# A minibinder against a Halomonadaceae YceI family protein

## The covered surface

The binder covered an acidic patch on a YceI family protein from Halomonadaceae, where a tryptophan-bearing loop rich in aspartate and glutamate lay beside a helical stretch. All structures and outcomes here were computed rather than measured, and real binding may differ.

Target sequence: MRSAIALIIGVWMMGWLSTAQADATAWDIVQDESRLGFVATQDGDEFEGEFAEFETEIRFSKAALEESRFDVTIDVTSIDAGNSQRNDALPDEEWFFFERFPQASYVTSAIREGDEAPFEALGTLTLRGIEREVVLPFEWRTDGDRASMQGRTTLNRTDFGIGQGEWAEDDTVAYPVEVVVDLTLERSD

Starting binder, 67 residues: QSAYERILPALLASGDKFKLILFLRFLEKEERRSARDGSSSPAERRERRRLIRRARQRLREMREARR

The two are predicted to dock like this:
Amino acid sequence: MRSAIALIIGVWMMGWLSTAQADATAWDIVQDESRLGFVATQDGDEFEGEFAEFETEIRFSKAALEESRFDVTIDVTSIDAGNSQRNDALPDEEWFFFERFPQASYVTSAIREGDEAPFEALGTLTLRGIEREVVLPFEWRTDGDRASMQGRTTLNRTDFGIGQGEWAEDDTVAYPVEVVVDLTLERSD
Amino acid sequence: QSAYERILPALLASGDKFKLILFLRFLEKEERRSARDGSSSPAERRERRRLIRRARQRLREMREARR
């Protein structure tokens, strides 16, 4: 009777431990294989840009979405909009206001299975001192100790006060900006 | 003849709103700086204000034409 109870408890504990969710895997980006980009429109013509400098704290496992999170810090001053004319405008108060808002951040509150994409991140984007909830649909592929992540979402630049005054009209730079995330990652744990 | 007087006619003729806004913002910043430090003569300030008004008018014209 005592040995049977100990065996039942042992099997229960063993079974409980064997079904317990592990913490989500930690990942480091491979900087030279990763891009935080965007597509915007000037005078009816699309152009691409990027933020060259950003740091990440990424945890992700398909089997542990509730433990998964993205925490991204972006050096806004590293922006490159593809030519000097655009780049010369971006530090100004009417645009990103580098002097006051040199950093942006994206911090997830949840990662879940998505409808249109395999996954979606729910998070707060802080940009130019303005916080907005942004949903980022994405896909994730794991191959051993490496992974890739691709996500896209469209933002309205005016929601973050990007392009004020004479720039507030959409007749030079359009309101929609597509954010394009393309990460290569390595396991860090 | 200021460099601004050469630049503005070509800029107005180009129809490039983006460059026109950049030029307007540059002139407005120069006007505010000059008001603080007194670095421009009255004649220079009058001419700069004239250029600002012309650039604003052209921008309005271009915006009205698109409607």
């Amino acid at each position: 009777m005592r040995s049977a109870i100990a065996l039942i408890i042992g099997v229960w504990m063993m079974g409980w431990l064997s079904t317990a969710q592990a913490d989500a895997t930690a990942w480091d980006i491979v900087q030279d294989e990763s891009r935080l980009g965007f597509v915007a429109t000037q005078d009816g013509d699309e152009f691409e840009g990027e933020f060259a400098e950003f740091e990440t704290e990424i945890r992700f496992s398909k089997a542990a979405l509730e433990e998964s999170r993205f925490d991204v810090t972006i050096d806004v001053t590293s922006i490159d909009a593809g030519n000097s004319q655009r780049n010369d405008a971006l530090p100004d108060e009417e645009w990103f206001f580098f002097e006051r808002f040199p950093q942006a951040s994206y911090v997830t509150s949840a990662i879940r299975e998505g409808d249109e994409a395999p996954f979606e991140a729910l998070g707060t984007l802080t940009l130019r001192g303005i916080e907005r909830e942004v949903v980022l649909p994405f896909e994730w592929r794991t191959d051993g100790d490496r992974a890739s992540m691709q996500g896209r979402t469209t933002l309205n630049r005016t929601d973050f006060g990007i392009g004020q005054g004479e720039w507030a009209e959409d007749d030079t730079v359009a309101y929609p900006v597509e954010v394009v995330v393309d990460l290569t990652l390595e396991r860090s744990d | 003849q200021s460099a601004y007087e050469r630049i503005l006619p070509a800029l107005l003729a180009s129809g490039d709103k983006f460059k026109l806004i950049l030029f307007l913002r540059f002139l407005e910043k120069e006007e505010r700086r000059s008001a603080r430090d007194g670095s421009s003569s009255p004649a220079e300030r009058r001419e700069r204000r004239r250029l600002i008004r012309r650039a604003r008018q052209r921008l309005r014209e271009m915006r009205e034409a698109r409607r």

The binder's second helix set Phe18, Ile21 and Leu22 against target Trp167. Around them, binder Lys17, Arg25 and Lys29 paired with target Asp171, Glu94 and Asp92, respectively, while Leu59 and Arg63 on the third helix met target Glu166. Each design mutated the parent sequence, meaning the best binder up to that point.

## The acidic loop and the Gln85 edge

Introducing Lys17Val, Ile21Leu, Leu59Ile and Arg63Leu lowered predicted affinity sharply. The design could not be placed reliably on the target. Losing the salt bridges from Lys17 to target Asp171 and from Arg63 to target Glu166 and Asp171 was a plausible cause, though the packing at positions 21 and 59 may also have suffered.

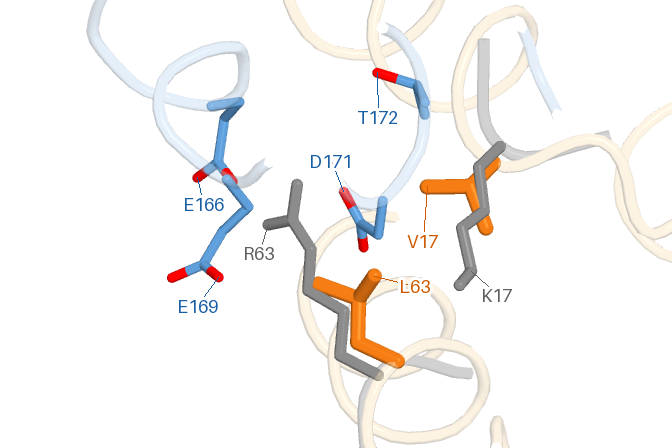
Arg63Leu and Lys17Val are overlaid on the parent pose near target Glu166 and Asp171, with old side chains gray, new ones orange and target residues blue. These views use one predicted model apiece and draw its polar contacts as dashes; the description keeps to bonds found in a majority of the models.

Next came Lys17Ala, Lys19Arg and Leu22Phe, which hurt predicted binding. No dependable pose emerged. Alanine could not keep the salt bridge to target Asp171, and phenylalanine may have fitted poorly where Leu22 had rested against target Gln85 and Trp167.

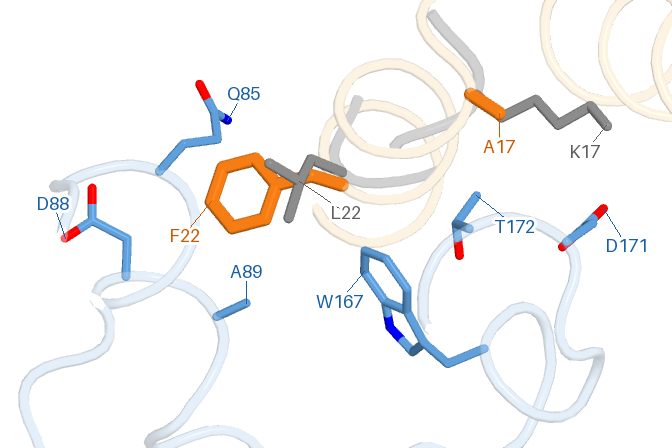
Leu22Phe and Lys17Ala are shown with target Gln85, Trp167 and Asp171.

With Lys17Ile, Lys19Gln and Arg32Ala, modelled binding came out stronger than for the parent sequence, and all three were carried forward. Ile17 gave up the salt bridge but still lay against target Asp171 and Thr172, suggesting that this position needed no charge. Gln19 turned a simple contact with target Gln85 into a hydrogen bond, as suits two amides. Position 32 made no lasting contact before or after, while binder Arg66 gained a hydrogen bond to the backbone of target Asp171. No single mutation could be credited.

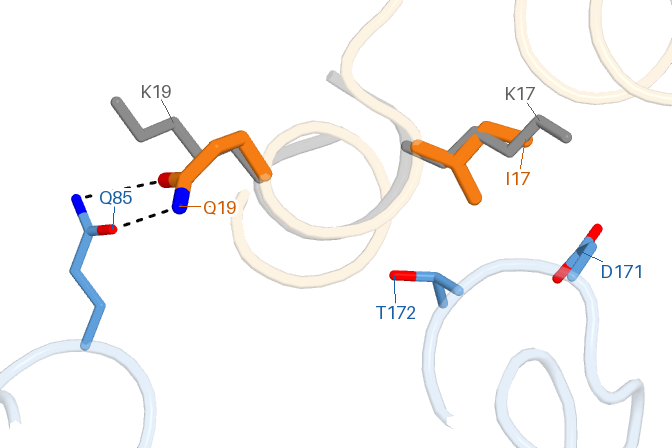
Lys17Ile and Lys19Gln are shown with target Gln85, Asp171 and Thr172.

## The surface around target Trp167

With Ile17Met, Phe18Leu and Arg63Glu in place, the target was predicted to be engaged far worse than by the parent sequence. The pose was uncertain. Phe18 had nestled among target Gln42, Arg86, Trp167, Thr172 and Val173, a space leucine would probably fill less well. Arg63Glu put a negative charge where arginine had bridged target Glu166, Glu169 and Asp171, likely turning attraction into repulsion.

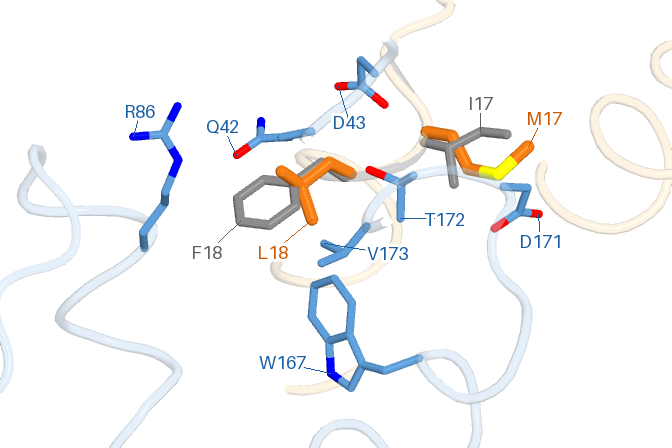
Phe18Leu and Ile17Met are overlaid on the parent pose near target Gln42, Trp167 and Thr172.

Comparing Phe18Tyr, Gln19Leu, Leu24Ile and Arg25Tyr with the parent sequence gave the parent a large predicted advantage. Tyr18 kept target Gln42, Trp167 and Thr172 but lost Arg86 and Val173. Leu19 lost the hydrogen bond to target Gln85, and position 24 still only grazed target Glu166. Tyr25 traded the salt bridge with target Glu94 for broader packing and a hydrogen bond to Asp92. On the binder's third helix, Arg56 gained a salt bridge to target Glu166 while Leu59 and Arg66 lost their contacts. The gains apparently did not repay these scattered losses.

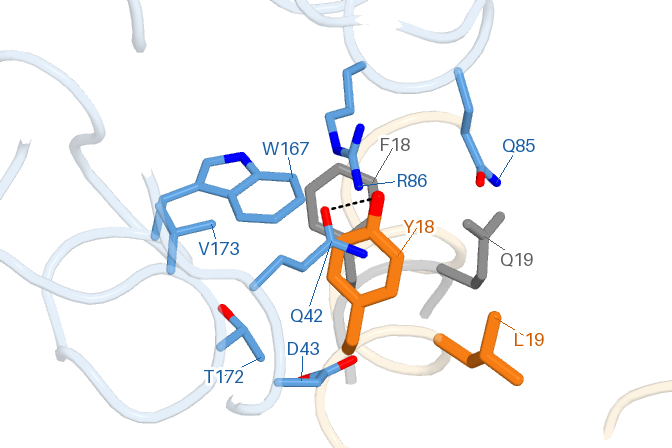
Phe18Tyr and Gln19Leu are shown with target Gln42, Gln85 and Trp167.

The design with Ile17Val, Phe18Arg, Arg25Met and Leu59Met was flagged in prediction as probably much looser than the parent sequence. It had no trustworthy placement. Enclosing a charged arginine where the ring had met target Trp167 was likely costly, and Met25 could not form a salt bridge with target Glu94.

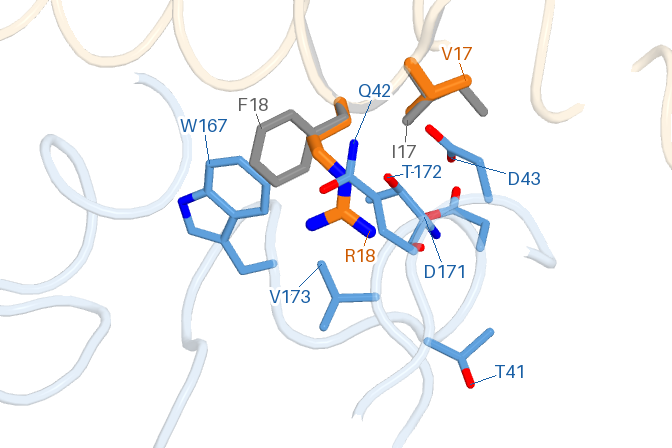
Phe18Arg and Ile17Val are overlaid on the parent pose near target Gln42, Asp43 and Trp167.

Introducing Phe18Val, Ile21Met, Lys29Arg and Arg63Asp greatly lowered computed affinity. The binding geometry was unresolved, but two likely liabilities again came together: a smaller side chain facing target Trp167 and an acid facing the acidic loop. They obscured any effect of the milder changes at binder positions 21 and 29.

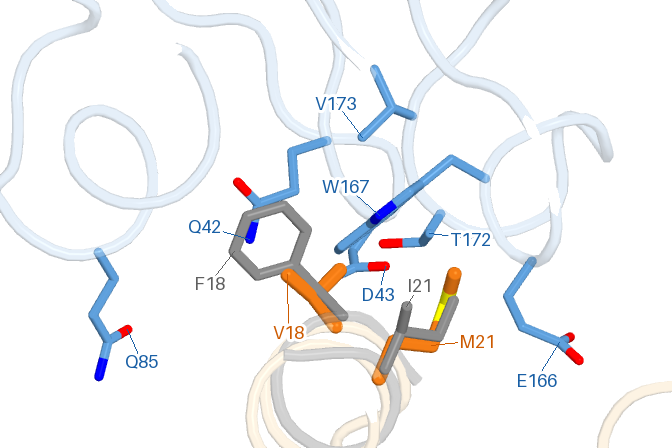
Phe18Val and Ile21Met are overlaid on the parent pose near target Gln42, Glu166 and Trp167.

As for Asp16Asn, Ile17His, Leu22Tyr and Leu59His, they hurt predicted binding badly. Asn16, in a binder loop, removed a negative charge close to target Asp43, which in principle should ease repulsion. However, three aliphatic packing residues became more polar rings that may not have fitted. Without a reliable pose, these effects could not be separated.

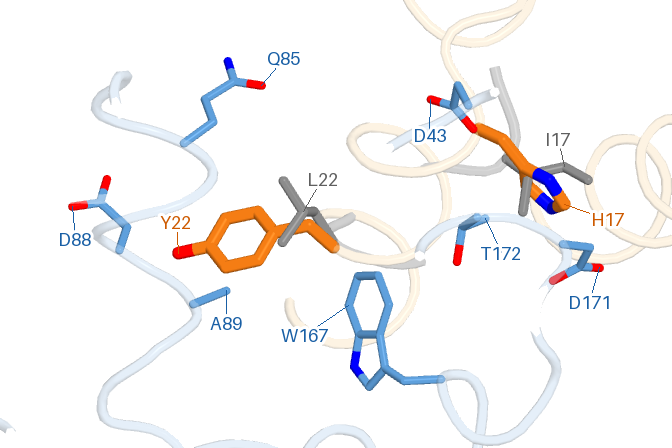
Leu22Tyr and Ile17His are shown with target Gln85, Trp167 and Asp171.

With Gln19Leu, Ile21Val and Leu22Ile, modelled binding came out far weaker than for the parent sequence. Leu19 merely brushed target Gln85 instead of hydrogen bonding to it, and Ile22 kept target Trp167 but lost Gln85. The smaller Val21 still reached target Glu166 and Trp167, while binder Arg63 stopped packing against target Glu169. A loosened hold on target Gln85 offered one explanation.

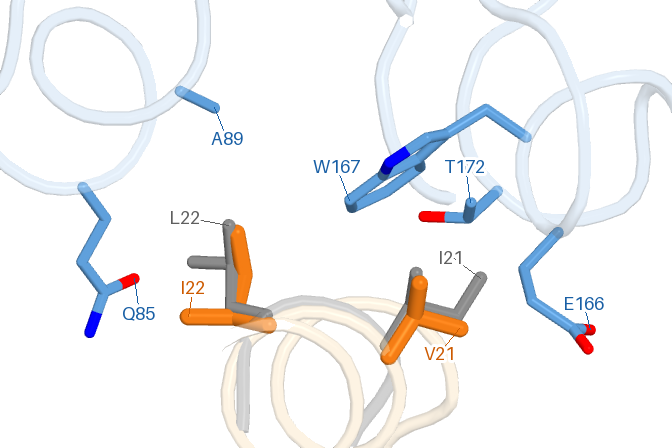
Ile21Val and Leu22Ile are shown with target Gln85, Glu166 and Trp167.

With Ile17Tyr, Phe18Tyr and Lys29Tyr in place, the target was expected to be engaged far worse than by the parent sequence. The prediction settled on no clear arrangement. Adjacent tyrosines may have crowded the target loop around Thr172, and Tyr29 lacked the charge that had paired with target Asp92.

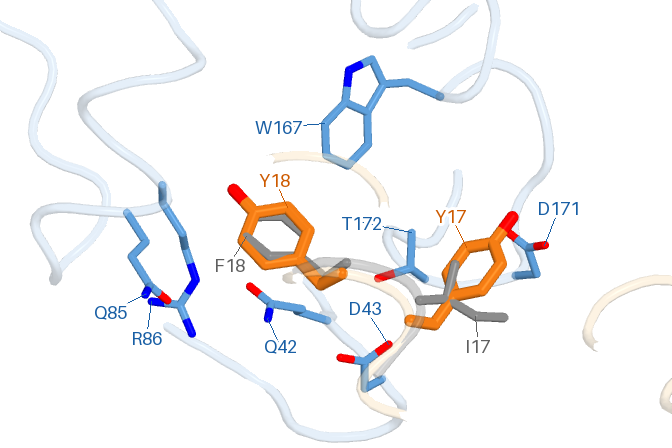
Phe18Tyr and Ile17Tyr are overlaid on the parent pose near target Trp167, Asp171 and Thr172.

Setting Phe18Val, Ile21Val and Arg66Gln against the parent sequence left the parent far ahead in predicted binding. The pose was unreliable. Two side chains that had touched target Trp167 shrank together, probably leaving it poorly covered, and the arginine that had bonded to the backbone of target Asp171 was gone.

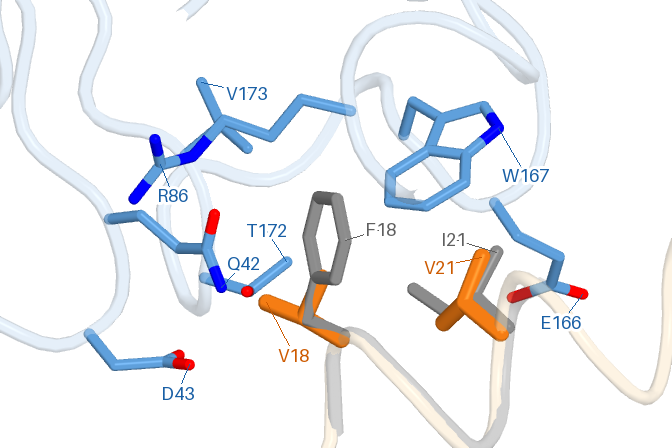
Phe18Val and Ile21Val are overlaid on the parent pose near target Glu166, Trp167 and Val173.

## The target helix from Gln85 to Ala89

The design with Ile7Thr, Phe18Tyr, Leu22Met and Arg58Gly was flagged in prediction as probably tighter than the parent sequence, which it replaced. Tyr18 kept a ring against target Trp167 and exchanged contact with Arg86 for Gln85. The longer, flexible Met22 added target Ala89 to Gln85 and Trp167. Binder Arg25 moved from target Glu94 to Asp88, forming a salt bridge and a backbone hydrogen bond. Binder positions 7 and 58 had no persistent contact before or after. A closer fit along the target helix may have explained the gain, but tyrosine at 18 had also appeared in two poor designs and could not take the credit alone.

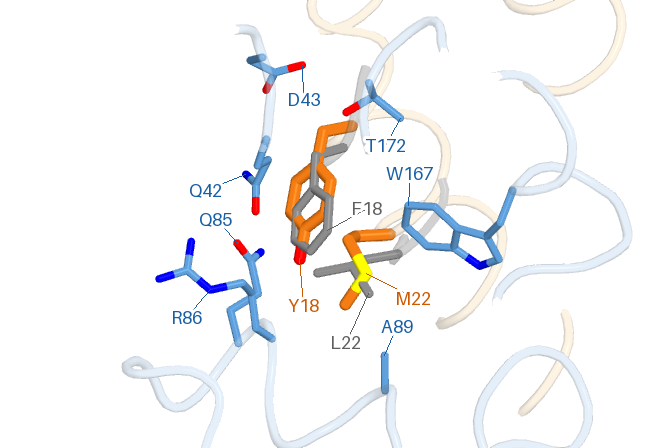
Phe18Tyr and Leu22Met are shown with target Gln85, Ala89 and Trp167.

Introducing Ile17Lys, Tyr18Phe, Gln19Leu and Glu47Asp lowered predicted affinity. Lys17 regained its salt bridge to target Asp171 and Phe18 its contact with target Arg86, but both lost Thr172. Leu19 touched target Gln85 without a hydrogen bond, and position 47 stayed off the interface. Binder Met22 shifted from target Gln85 to Asp88, while Arg25 regained target Glu94 and lost its packing and backbone bond at Asp88. The restored charge pairs apparently did not make up for the altered fit.

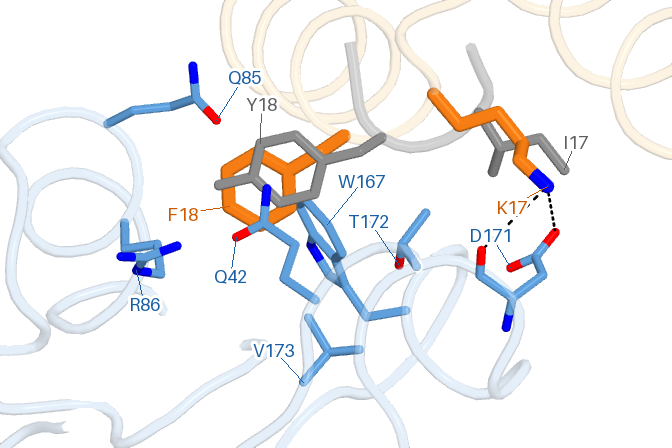
Tyr18Phe and Ile17Lys are shown with target Arg86, Trp167, Asp171 and Thr172.

## The interface rim and beyond

Then came Tyr4Asp, Glu30Lys and Arg56Lys, which helped predicted binding and were carried forward. These positions, one on each binder helix, made no sustained target contact before or after, so the contacts did not explain the gain.

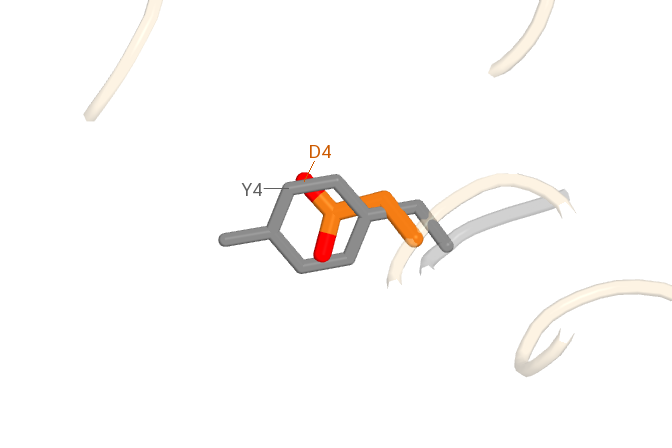
Tyr4Asp is shown with no target residue near enough to draw.

With Met22Leu, Lys29Gln, Arg66Gln and Arg67Thr, computed binding came out weaker than for the parent sequence. The binder took a different pose, with Leu22 against target Gln103 and Ser105, Gln29 hydrogen bonded to target Asp71 and Thr73, and positions 66 and 67 out of steady contact. In the parent, Lys29 had paired with target Asp92 and Arg67 with target Glu169, while Arg66 only skimmed Asp171. Removing three positive charges may have weakened the preference for the acidic patch.

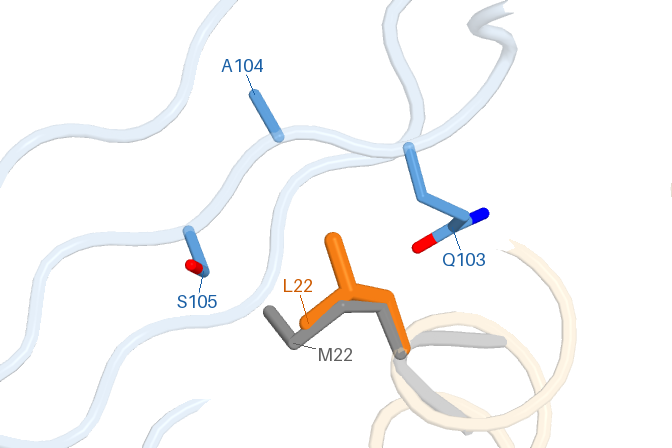
Met22Leu is shown near target Gln103, Ala104 and Ser105, with the parent binder overlaid on the variant's pose.

## The whole interface

The best design was the one that added Tyr4Asp, Glu30Lys and Arg56Lys, having inherited Ile7Thr, Lys17Ile, Phe18Tyr, Lys19Gln, Leu22Met, Arg32Ala and Arg58Gly. Its predicted binding was far better than the starting binder's, and its interface was modelled with confidence.

Final sequence: QSADERTLPALLASGDIYQLIMFLRFLEKKEARSARDGSSSPAERRERRRLIRRAKQGLREMREARR

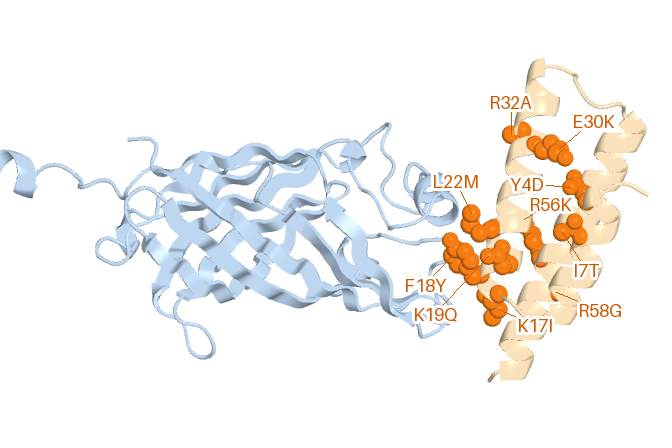
The final complex is shown with the target pale blue, the binder pale orange and side chains that differ from the start as orange spheres.

Because mutations always came in groups, the preferences at single positions remained inferences. At the centre, the predictions favored an aromatic ring at binder position 18, with Ile21 and a leucine or methionine at 22 helping to cover target Trp167. The best combination had Tyr18 and Met22, flanked by Ile17 against target Asp171 and Thr172, Gln19 hydrogen bonded to target Gln85, and Leu59 against target Glu166.

Around that centre, the predictions favored positive side chains: binder Arg25 for target Asp88 and Asp92, Lys29 for Asp92, Arg63 for Glu166, Glu169 and Asp171, and Arg67 for Glu169. The changes to avoid, seen only in designs predicted to bind worse, were a nonaromatic residue at 18, leucine at 19, a ring at 17 or 22, the replacements tried for Ile21 and Leu59, and a neutral or acidic residue in place of Arg63.